Side-chain swaps in a nanobody against a bacterial DUF4019 protein

The target was a bacterial DUF4019 domain-containing protein.

Target sequence: MPGCLSVTVAILLLGSLSPVDASQAKEAAAVKAALRWLKLVDDGNYGESWQSASAYFKSVIDNDRWQQIISGVRWPLGTVLNRTQSSTTYATELPGAPDGEYVVIQFDTSFENKRLGIETVTPMKDPDGVWRVSGYFIK

Starting nanobody, numbered sequentially along the chain: QLQLVESGGGLVQAGGSLRLSCTASGSPDGMGWFRQGPGKEREFVAVISWDFTSTYYVDSVKGRFTISRDNAKNTLYLQMNSLKSEDTAVYYCAAYIMTYEIREYWGKGTRVTVSS

This is the structural model for those sequences.
Amino acid sequence: MPGCLSVTVAILLLGSLSPVDASQAKEAAAVKAALRWLKLVDDGNYGESWQSASAYFKSVIDNDRWQQIISGVRWPLGTVLNRTQSSTTYATELPGAPDGEYVVIQFDTSFENKRLGIETVTPMKDPDGVWRVSGYFIK
Amino acid sequence: QLQLVESGGGLVQAGGSLRLSCTASGSPDGMGWFRQGPGKEREFVAVISWDFTSTYYVDSVKGRFTISRDNAKNTLYLQMNSLKSEDTAVYYCAAYIMTYEIREYWGKGTRVTVSS
């Protein structure tokens, strides 16, 4: 009986994450989703950026309207010259947003026509458990 | 939550000018103008970037329309010059909050009629 109990305990211990490891895994998944999404935006693939956004995002704004808005935001800036991730914050409550799971990611980003930009990309955990972008802001 | 109130619509002769205003009750991340002509779908007119330094227009209004914002008054403007009959529409102000989750807000619209 000790060998069976020890194996069960080891399997349970090996299969669980500490609270810090779980938060880091969520942040890593969200960062990956944000970077894939940003590549679509950087390449001018705005329709695809809508298709890959969160379910909430798609319920609020249709694809054509999104393409018009994001074109107006990104076209004047020109191409991305450099992008460096500067902060990552997991949150379940955000100002003006419904409760959920979010990762707020900031990048220090240089564009051809805006040398000191700050991009905020905010993935949320969709109902299917996948992280998808729900917000994007440049200042 | 965010309220938008347009004003400045009216009747104007072709070649004339009109200035639309939109006052927001909060601090949106971005704002723009759309319009809907008789029997047509709502179309994009102009947007001003989140930092208010850059503007983007639909081709049919470039050189005639100017979007601007007064941050102190929390008011978006659309200066419309050299108006044409095809500019006849209900003009809608739109505002966006986009940092965490995208949210889109619309005004009730202001009617512009351009007579020949």
């Amino acid at each position: 009986m000790p060998g069976c109990l020890s194996v069960t305990v080891a399997i349970l211990l090996l299969g669980s994450l500490s609270p810090v490891d779980a938060s880091q895994a969520k942040e890593a998944a969200a960062v990956k989703a944000a970077l894939r999404w940003l590549k679509l935006v950087d390449d001018g693939n705005y329709g695809e950026s809508w298709q890959s956004a969160s379910a909430y995002f798609k319920s609020v704004i249709d694809n054509d309207r999104w393409q018009q808005i994001i074109s107006g935001v990104r076209w004047p800036l020109g191409t991305v010259l450099n992008r460096t991730q500067s902060s990552t914050t997991y949150a379940t409550e955000l100002p003006g947003a419904p409760d959920g799971e979010y990762v707020v990611i900031q990048f220090d980003t240089s564009f051809e026509n805006k040398r000191l930009g700050i991009e905020t990309v905010t993935p949320m955990k969709d109902p299917d458990g996948v992280w998808r972008v729900s917000g994007y802001f440049i200042k | 939550q965010l309220q938008l109130v347009e004003s400045g619509g009216g009747l104007v002769q072709a070649g004339g000018s009109l200035r639309l205003s939109c006052t927001a009750s909060g601090s949106p991340d971005g704002m723009g103008w759309f319009r809907q002509g008789p029997g047509k779908e709502r179309e994009f007119v102009a947007v001003i970037s989140w930092d208010f330094t850059s503007t983007y227009y639909v081709d049919s209004v470039k050189g005639r329309f100017t979007i601007s914002r007064d941050n102190a008054k929390n008011t978006l403007y659309l200066q419309m010059n050299s108006l044409k009959s095809e500019d006849t529409a209900v003009y809608y102000c739109a505002a966006y909050i986009m940092t965490y989750e995208i949210r889109e807000y619309w005004g009730k619209g202001t009617r512009v009629t351009v007579s020949s």

Binding was never measured, and all structures and outcomes described here were computed predictions.

The first variant swapped binder Gly30 to Arg, where the glycine had no steady contact with the target. The swap was predicted to be very harmful, and the starting design remained the template, the best design so far. No reliable complex emerged, so the cause was uncertain. Arginine may have crowded its neighbours in this version of the binder.

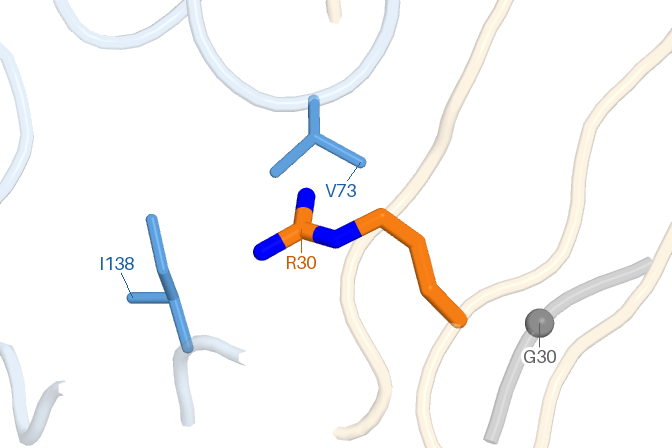
Binder Gly30 to Arg, with the old residue in gray, the new side chain in orange and target Val73 and Ile138 in blue. Only one of the repeated predictions is pictured each time, with dashes for its possible hydrogen bonds; some don't hold up in repeat predictions, and the text doesn't count them.

Binder Arg103, which hydrogen-bonded to the backbone of target Gly96, was changed to Tyr. Predicted affinity was far lower, and the arginine stayed. The variant could not be placed on the target with confidence. Arginine's long, flexible hydrogen-bond donor probably suited the exposed loop backbone better than a rigid ring did.

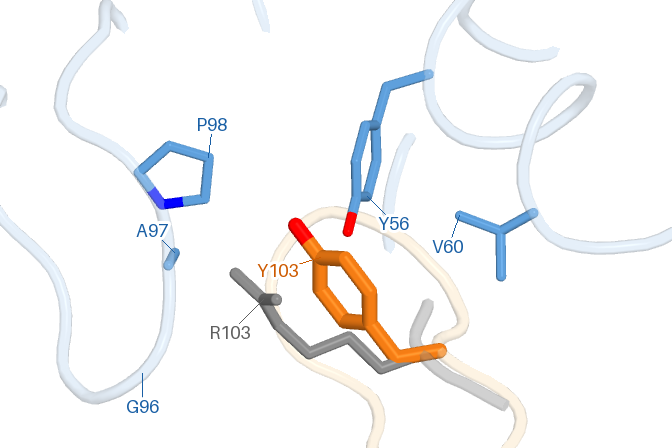
Binder Arg103 to Tyr, laid onto the template's pose, near target Gly96, Ala97 and Pro98.

The swap of binder Thr99 to Lys altered a residue that rested on target Thr120 and Phe137 and made a backbone hydrogen bond to target Thr122. It was predicted to be helpful and entered the template. Lysine kept the same contacts, while binder Met98 gained one with target Ile69. A small shift of the loop may have contributed, but the contacts offered little explanation.

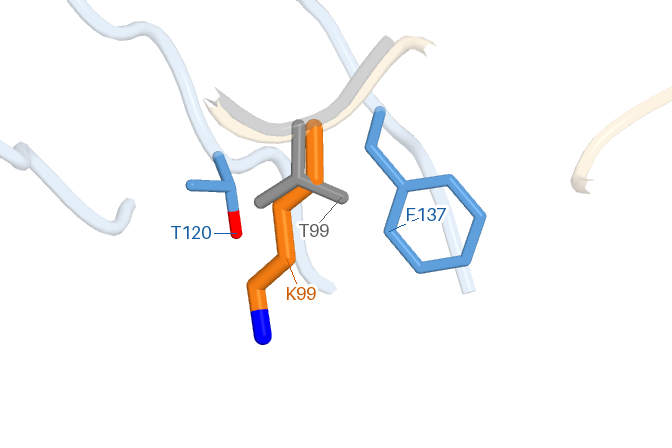
Binder Thr99 to Lys, with target Thr120 and Phe137.

Binder Tyr100 was swapped to Lys. The tyrosine had packed against target Leu94, Pro95 and Val104, with a backbone hydrogen bond to target Ser134. Modelled affinity fell sharply, and the template stood. No dependable binding pose was found, plausibly because a charged, flexible chain was a poor substitute for a ring on this nonpolar patch.

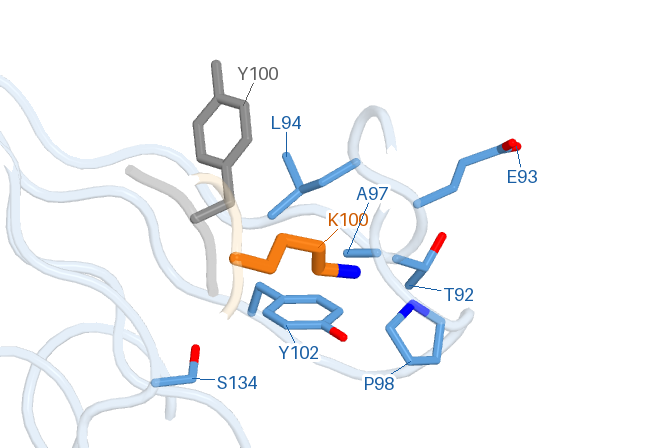
Binder Tyr100 to Lys, laid onto the template's pose, near target Leu94, Ala97, Tyr102 and Ser134.

Binder Thr53, which had no lasting contact with the target, was changed to Val. The swap was predicted to be harmless but brought no gain, and it was not kept. Valine also stayed clear of the target, so trading a hydroxyl for a methyl group apparently mattered little.

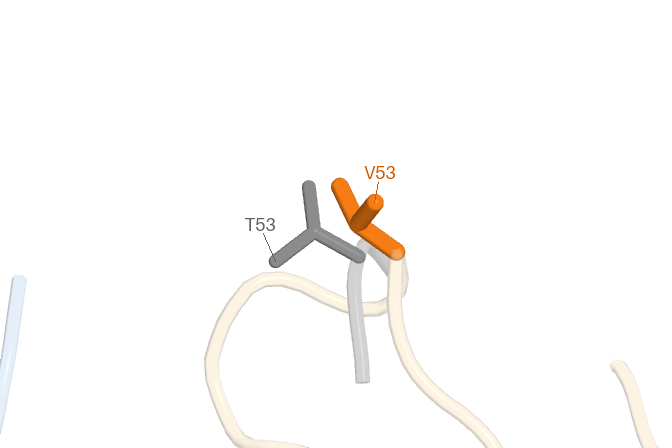
Binder Thr53 to Val, with no target residue close enough to draw.

The next variant swapped binder Glu101 to Val. In the template, the glutamate lay against target Tyr56, Ala97, Pro98 and Ser134. Predicted affinity was higher, and this variant became the template. Valine packed on target Tyr56, Ala97 and Tyr102. Hydrogen bonds appeared from the backbone of binder Ile102 to target Tyr56 and from binder Arg103 to the backbone of target Pro95. Meanwhile, binder Met98 lost target Ile69, and binder Lys99 lost target Thr120 and Thr122. A compact nonpolar residue probably suited the site because it avoided the cost of stripping water from a carboxylate.

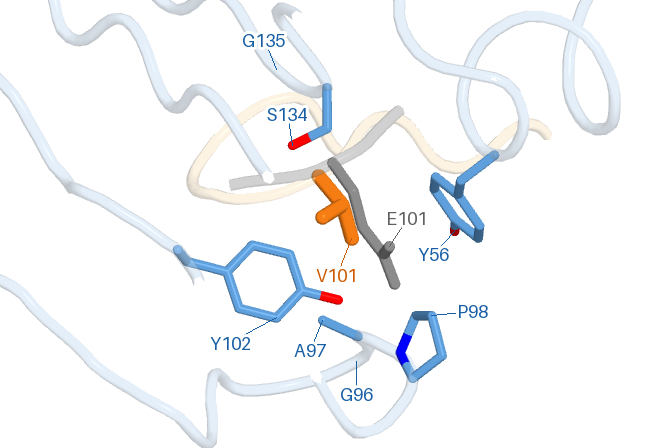
Binder Glu101 to Val, among target Tyr56, Ala97, Pro98, Tyr102 and Ser134.

Binder Val101, seated on target Tyr56, Ala97 and Tyr102, was then changed to Ile. This was predicted to be harmful, so valine remained. Isoleucine kept those partners and added target Gly96 and Ser134, but the backbone hydrogen bond between binder Tyr100 and target Gly135 disappeared. The extra carbon may have pushed the neighbouring main chain away from the target strand.

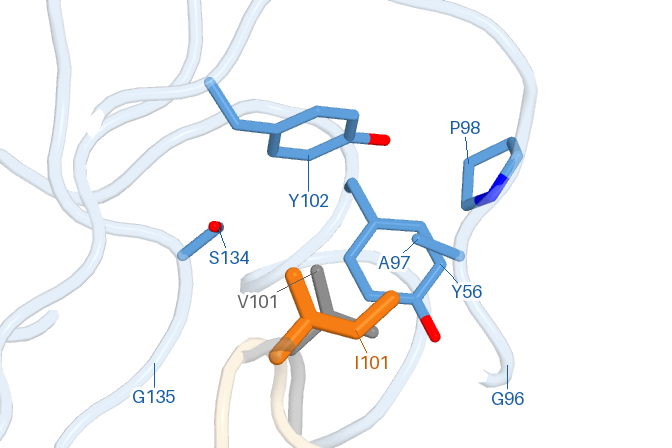
Binder Val101 to Ile, with target Tyr56, Gly96, Ala97, Tyr102, Ser134 and Gly135.

Binder Met98 was swapped to Trp. Methionine had touched target Trp66 and Tyr136, and its backbone had hydrogen-bonded to that of the tyrosine. Computed affinity was lower, and the swap was dropped. Tryptophan reached target Ile69, Val73, Tyr136 and Phe137, but the backbone bond was lost, as was the one between binder Tyr100 and target Gly135. The bulky ring probably found room at the expense of main-chain pairing.

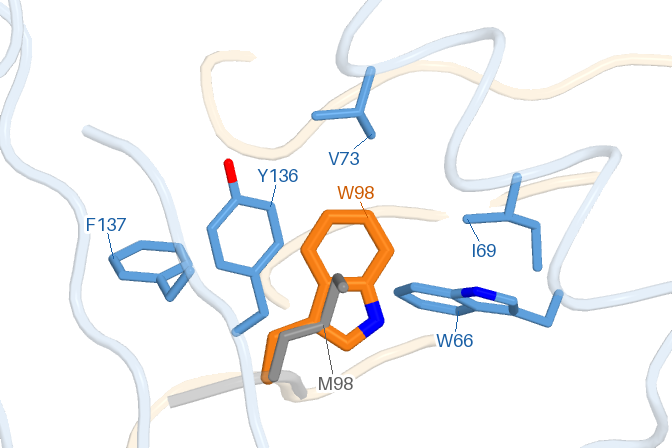
Binder Met98 to Trp, with target Trp66, Ile69, Val73, Tyr136 and Phe137.

One variant combined three binder swaps: Gly30 to Arg, Phe52 to Thr and Met98 to Thr. Of the old residues, only the methionine had steady contacts, with target Trp66 and Tyr136. The combination was predicted to be helpful, and all three swaps were carried forward. Arg30 lay against target Val73, Thr52 made no steady contact, and Thr98 gave up the packing but kept the backbone pairing and added a side-chain hydrogen bond to the backbone of target Tyr136. Binder Ser54 left target Pro76 and bonded to the backbone of target Gly72.

No single swap could take the credit. Arg30 had been predicted to be very harmful in the starting design, so its effect evidently depended on the rest of the binder. Removing the Phe52 ring may have made room for it, although binder positions 98, 99 and 101 had also changed.

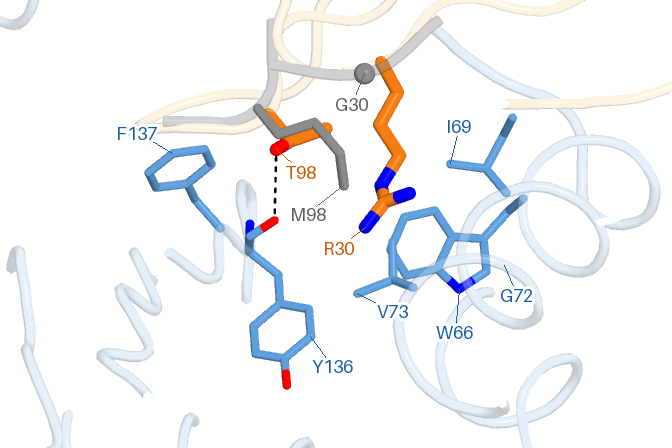
Binder Met98 to Thr and Gly30 to Arg, with target Trp66, Gly72, Val73 and Tyr136.

Binder Val101 to Ile was tried again on this template, where valine still touched target Tyr56, Ala97 and Tyr102. Predicted affinity was lower here too, and valine was retained. Isoleucine added a contact with target Ser134, while binder Tyr100 lost its backbone bonds to target Ser134 and Gly135, and binder Ser54 lost its bond to target Gly72. The repeated disturbance next to position 101 suggested a size limit.

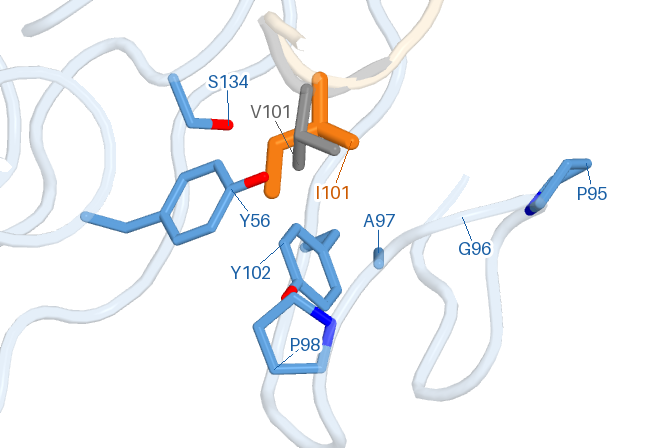
Binder Val101 to Ile, beside target Tyr56, Ala97, Tyr102 and Ser134.

Binder Tyr100 was changed to Ser. Its ring had covered target Leu94, Pro95 and Val104, and its backbone had bonded to target Ser134 and Gly135. The predicted loss of affinity was large, and the template was unchanged. Serine packed only on target Leu94, with a backbone bond to target Thr122, and binder Tyr96 lost touch with target Ile61. Together with the lysine variant, this suggested that the patch needed a broad, largely nonpolar side chain.

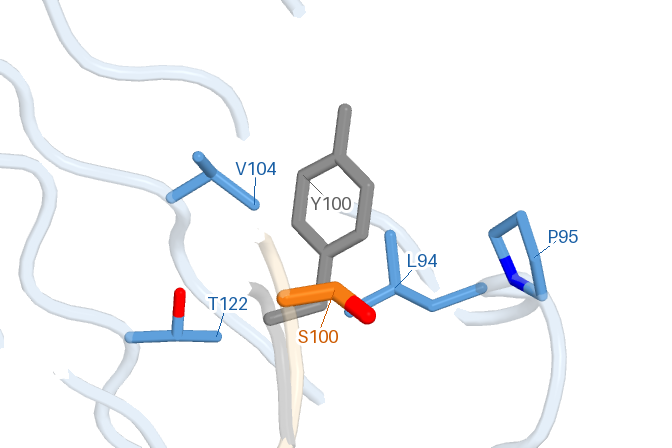
Binder Tyr100 to Ser, with target Leu94, Pro95, Val104 and Thr122.

Binder Thr98, hydrogen-bonded through both main chain and side chain to the backbone of target Tyr136, was swapped to Phe. The swap was predicted to be harmful and was set aside. Phenylalanine touched target Ile69 and Phe137, but the bonds to Tyr136 vanished, along with those from binder Tyr100 to target Ser134 and Gly135. Binder Asp29 left target Phe137, and binder Lys99 came near the like charge of target Lys139. As with tryptophan, a ring here seemed to displace the loop.

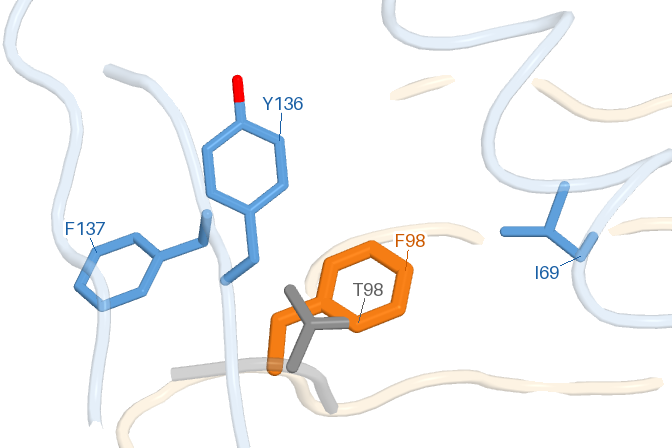
Binder Thr98 to Phe, with target Ile69, Tyr136 and Phe137.

Binder Thr53, still without a steady target partner, was changed to Gly. Predicted affinity rose, making this the new template. Glycine made no steady contact either, and hydrogen bonds were lost between binder Ser54 and target Gly72 and between binder Tyr100 and target Ser134. The contacts did not explain the gain. Glycine may have allowed a turn that the branched threonine and valine both disfavoured.

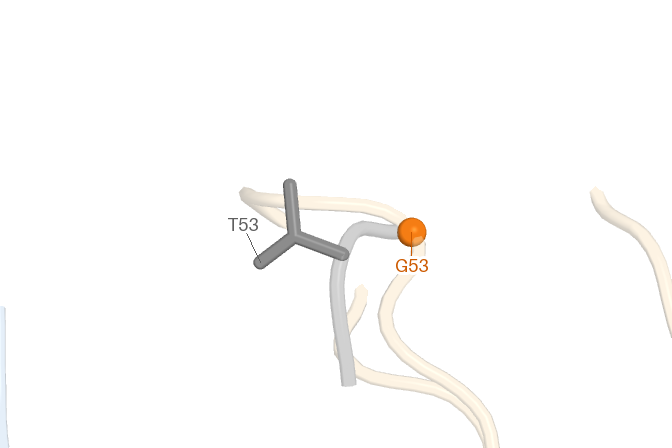
Binder Thr53 to Gly, with no target residue near enough to show.

The swap of binder Ile102 to Met changed a residue nestled among target Phe57, Val60, Ile61 and Trp66, with backbone bonds to target Tyr56 and Ser134. It was predicted to be harmless, with no clear benefit, and isoleucine stayed. Methionine reproduced all these contacts, suggesting that the hydrophobic pocket accepted either shape at a similar volume.

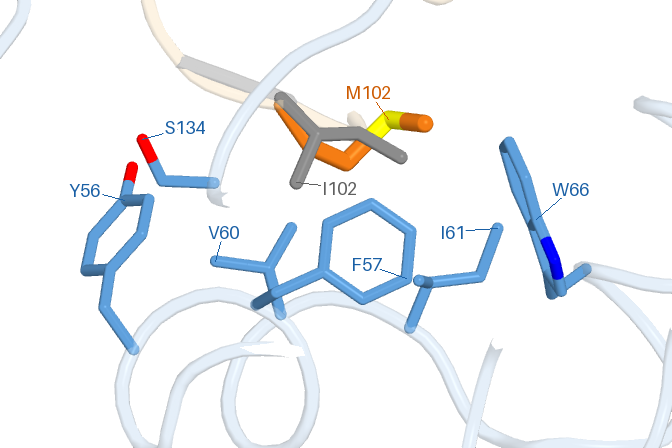
Binder Ile102 to Met, among target Phe57, Val60, Ile61 and Trp66.

Binder Thr98, whose only contacts were its hydrogen bonds to target Tyr136, was swapped back to Met. This was predicted to be helpful and was kept. Methionine preserved the backbone pairing and packed against target Trp66, Ile69 and Val73. Its flexible chain probably filled nonpolar space that threonine could not reach, without the disruption seen with rings. This also suggested that the earlier triple swap had owed its gain to position 30, position 52 or both.

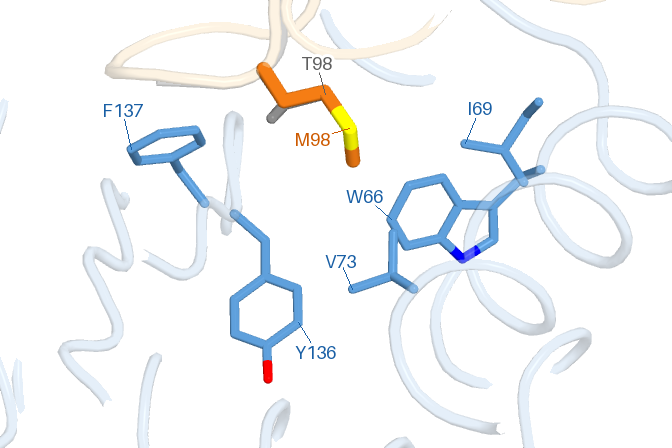
Binder Thr98 to Met, with target Trp66, Ile69, Val73 and Tyr136.

That variant was the best overall, with a confidently modelled interface and far higher predicted affinity than the start. It carried Gly30 to Arg, Phe52 to Thr, Thr53 to Gly, Thr99 to Lys and Glu101 to Val.

Final nanobody: QLQLVESGGGLVQAGGSLRLSCTASGSPDRMGWFRQGPGKEREFVAVISWDTGSTYYVDSVKGRFTISRDNAKNTLYLQMNSLKSEDTAVYYCAAYIMKYVIREYWGKGTRVTVSS

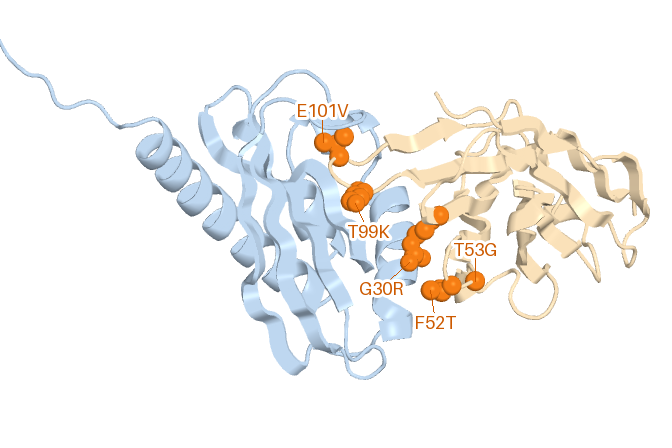
The whole final complex, with the target in pale blue, the binder in pale orange and the side chains that differ from the start as orange spheres.

The predictions favoured an interface carried by binder residues 98 to 103, with main-chain pairing to target Ser134 and Tyr136. Along this loop they preferred flexible, nonpolar Met at 98, Lys over Thr at 99, the aromatic Tyr at 100, compact Val at 101, hydrophobic Ile or Met at 102, and Arg at 103 to reach the target's loop backbone. Away from it, they favoured Gly at binder position 53, and accepted binder Arg30 only alongside other swaps that included Thr52. Binder Phe34, Glu104 and Trp106 gathered around target Arg65, the glutamate forming a salt bridge, though none was varied.

The changes to avoid in the binder, by these predictions, were rings at 98, a small or charged residue at 100, glutamate or the bulkier isoleucine at 101, and tyrosine at 103. Extra side-chain contact was repeatedly disfavoured when its bulk cost the loop its backbone hydrogen bonds to the target strand.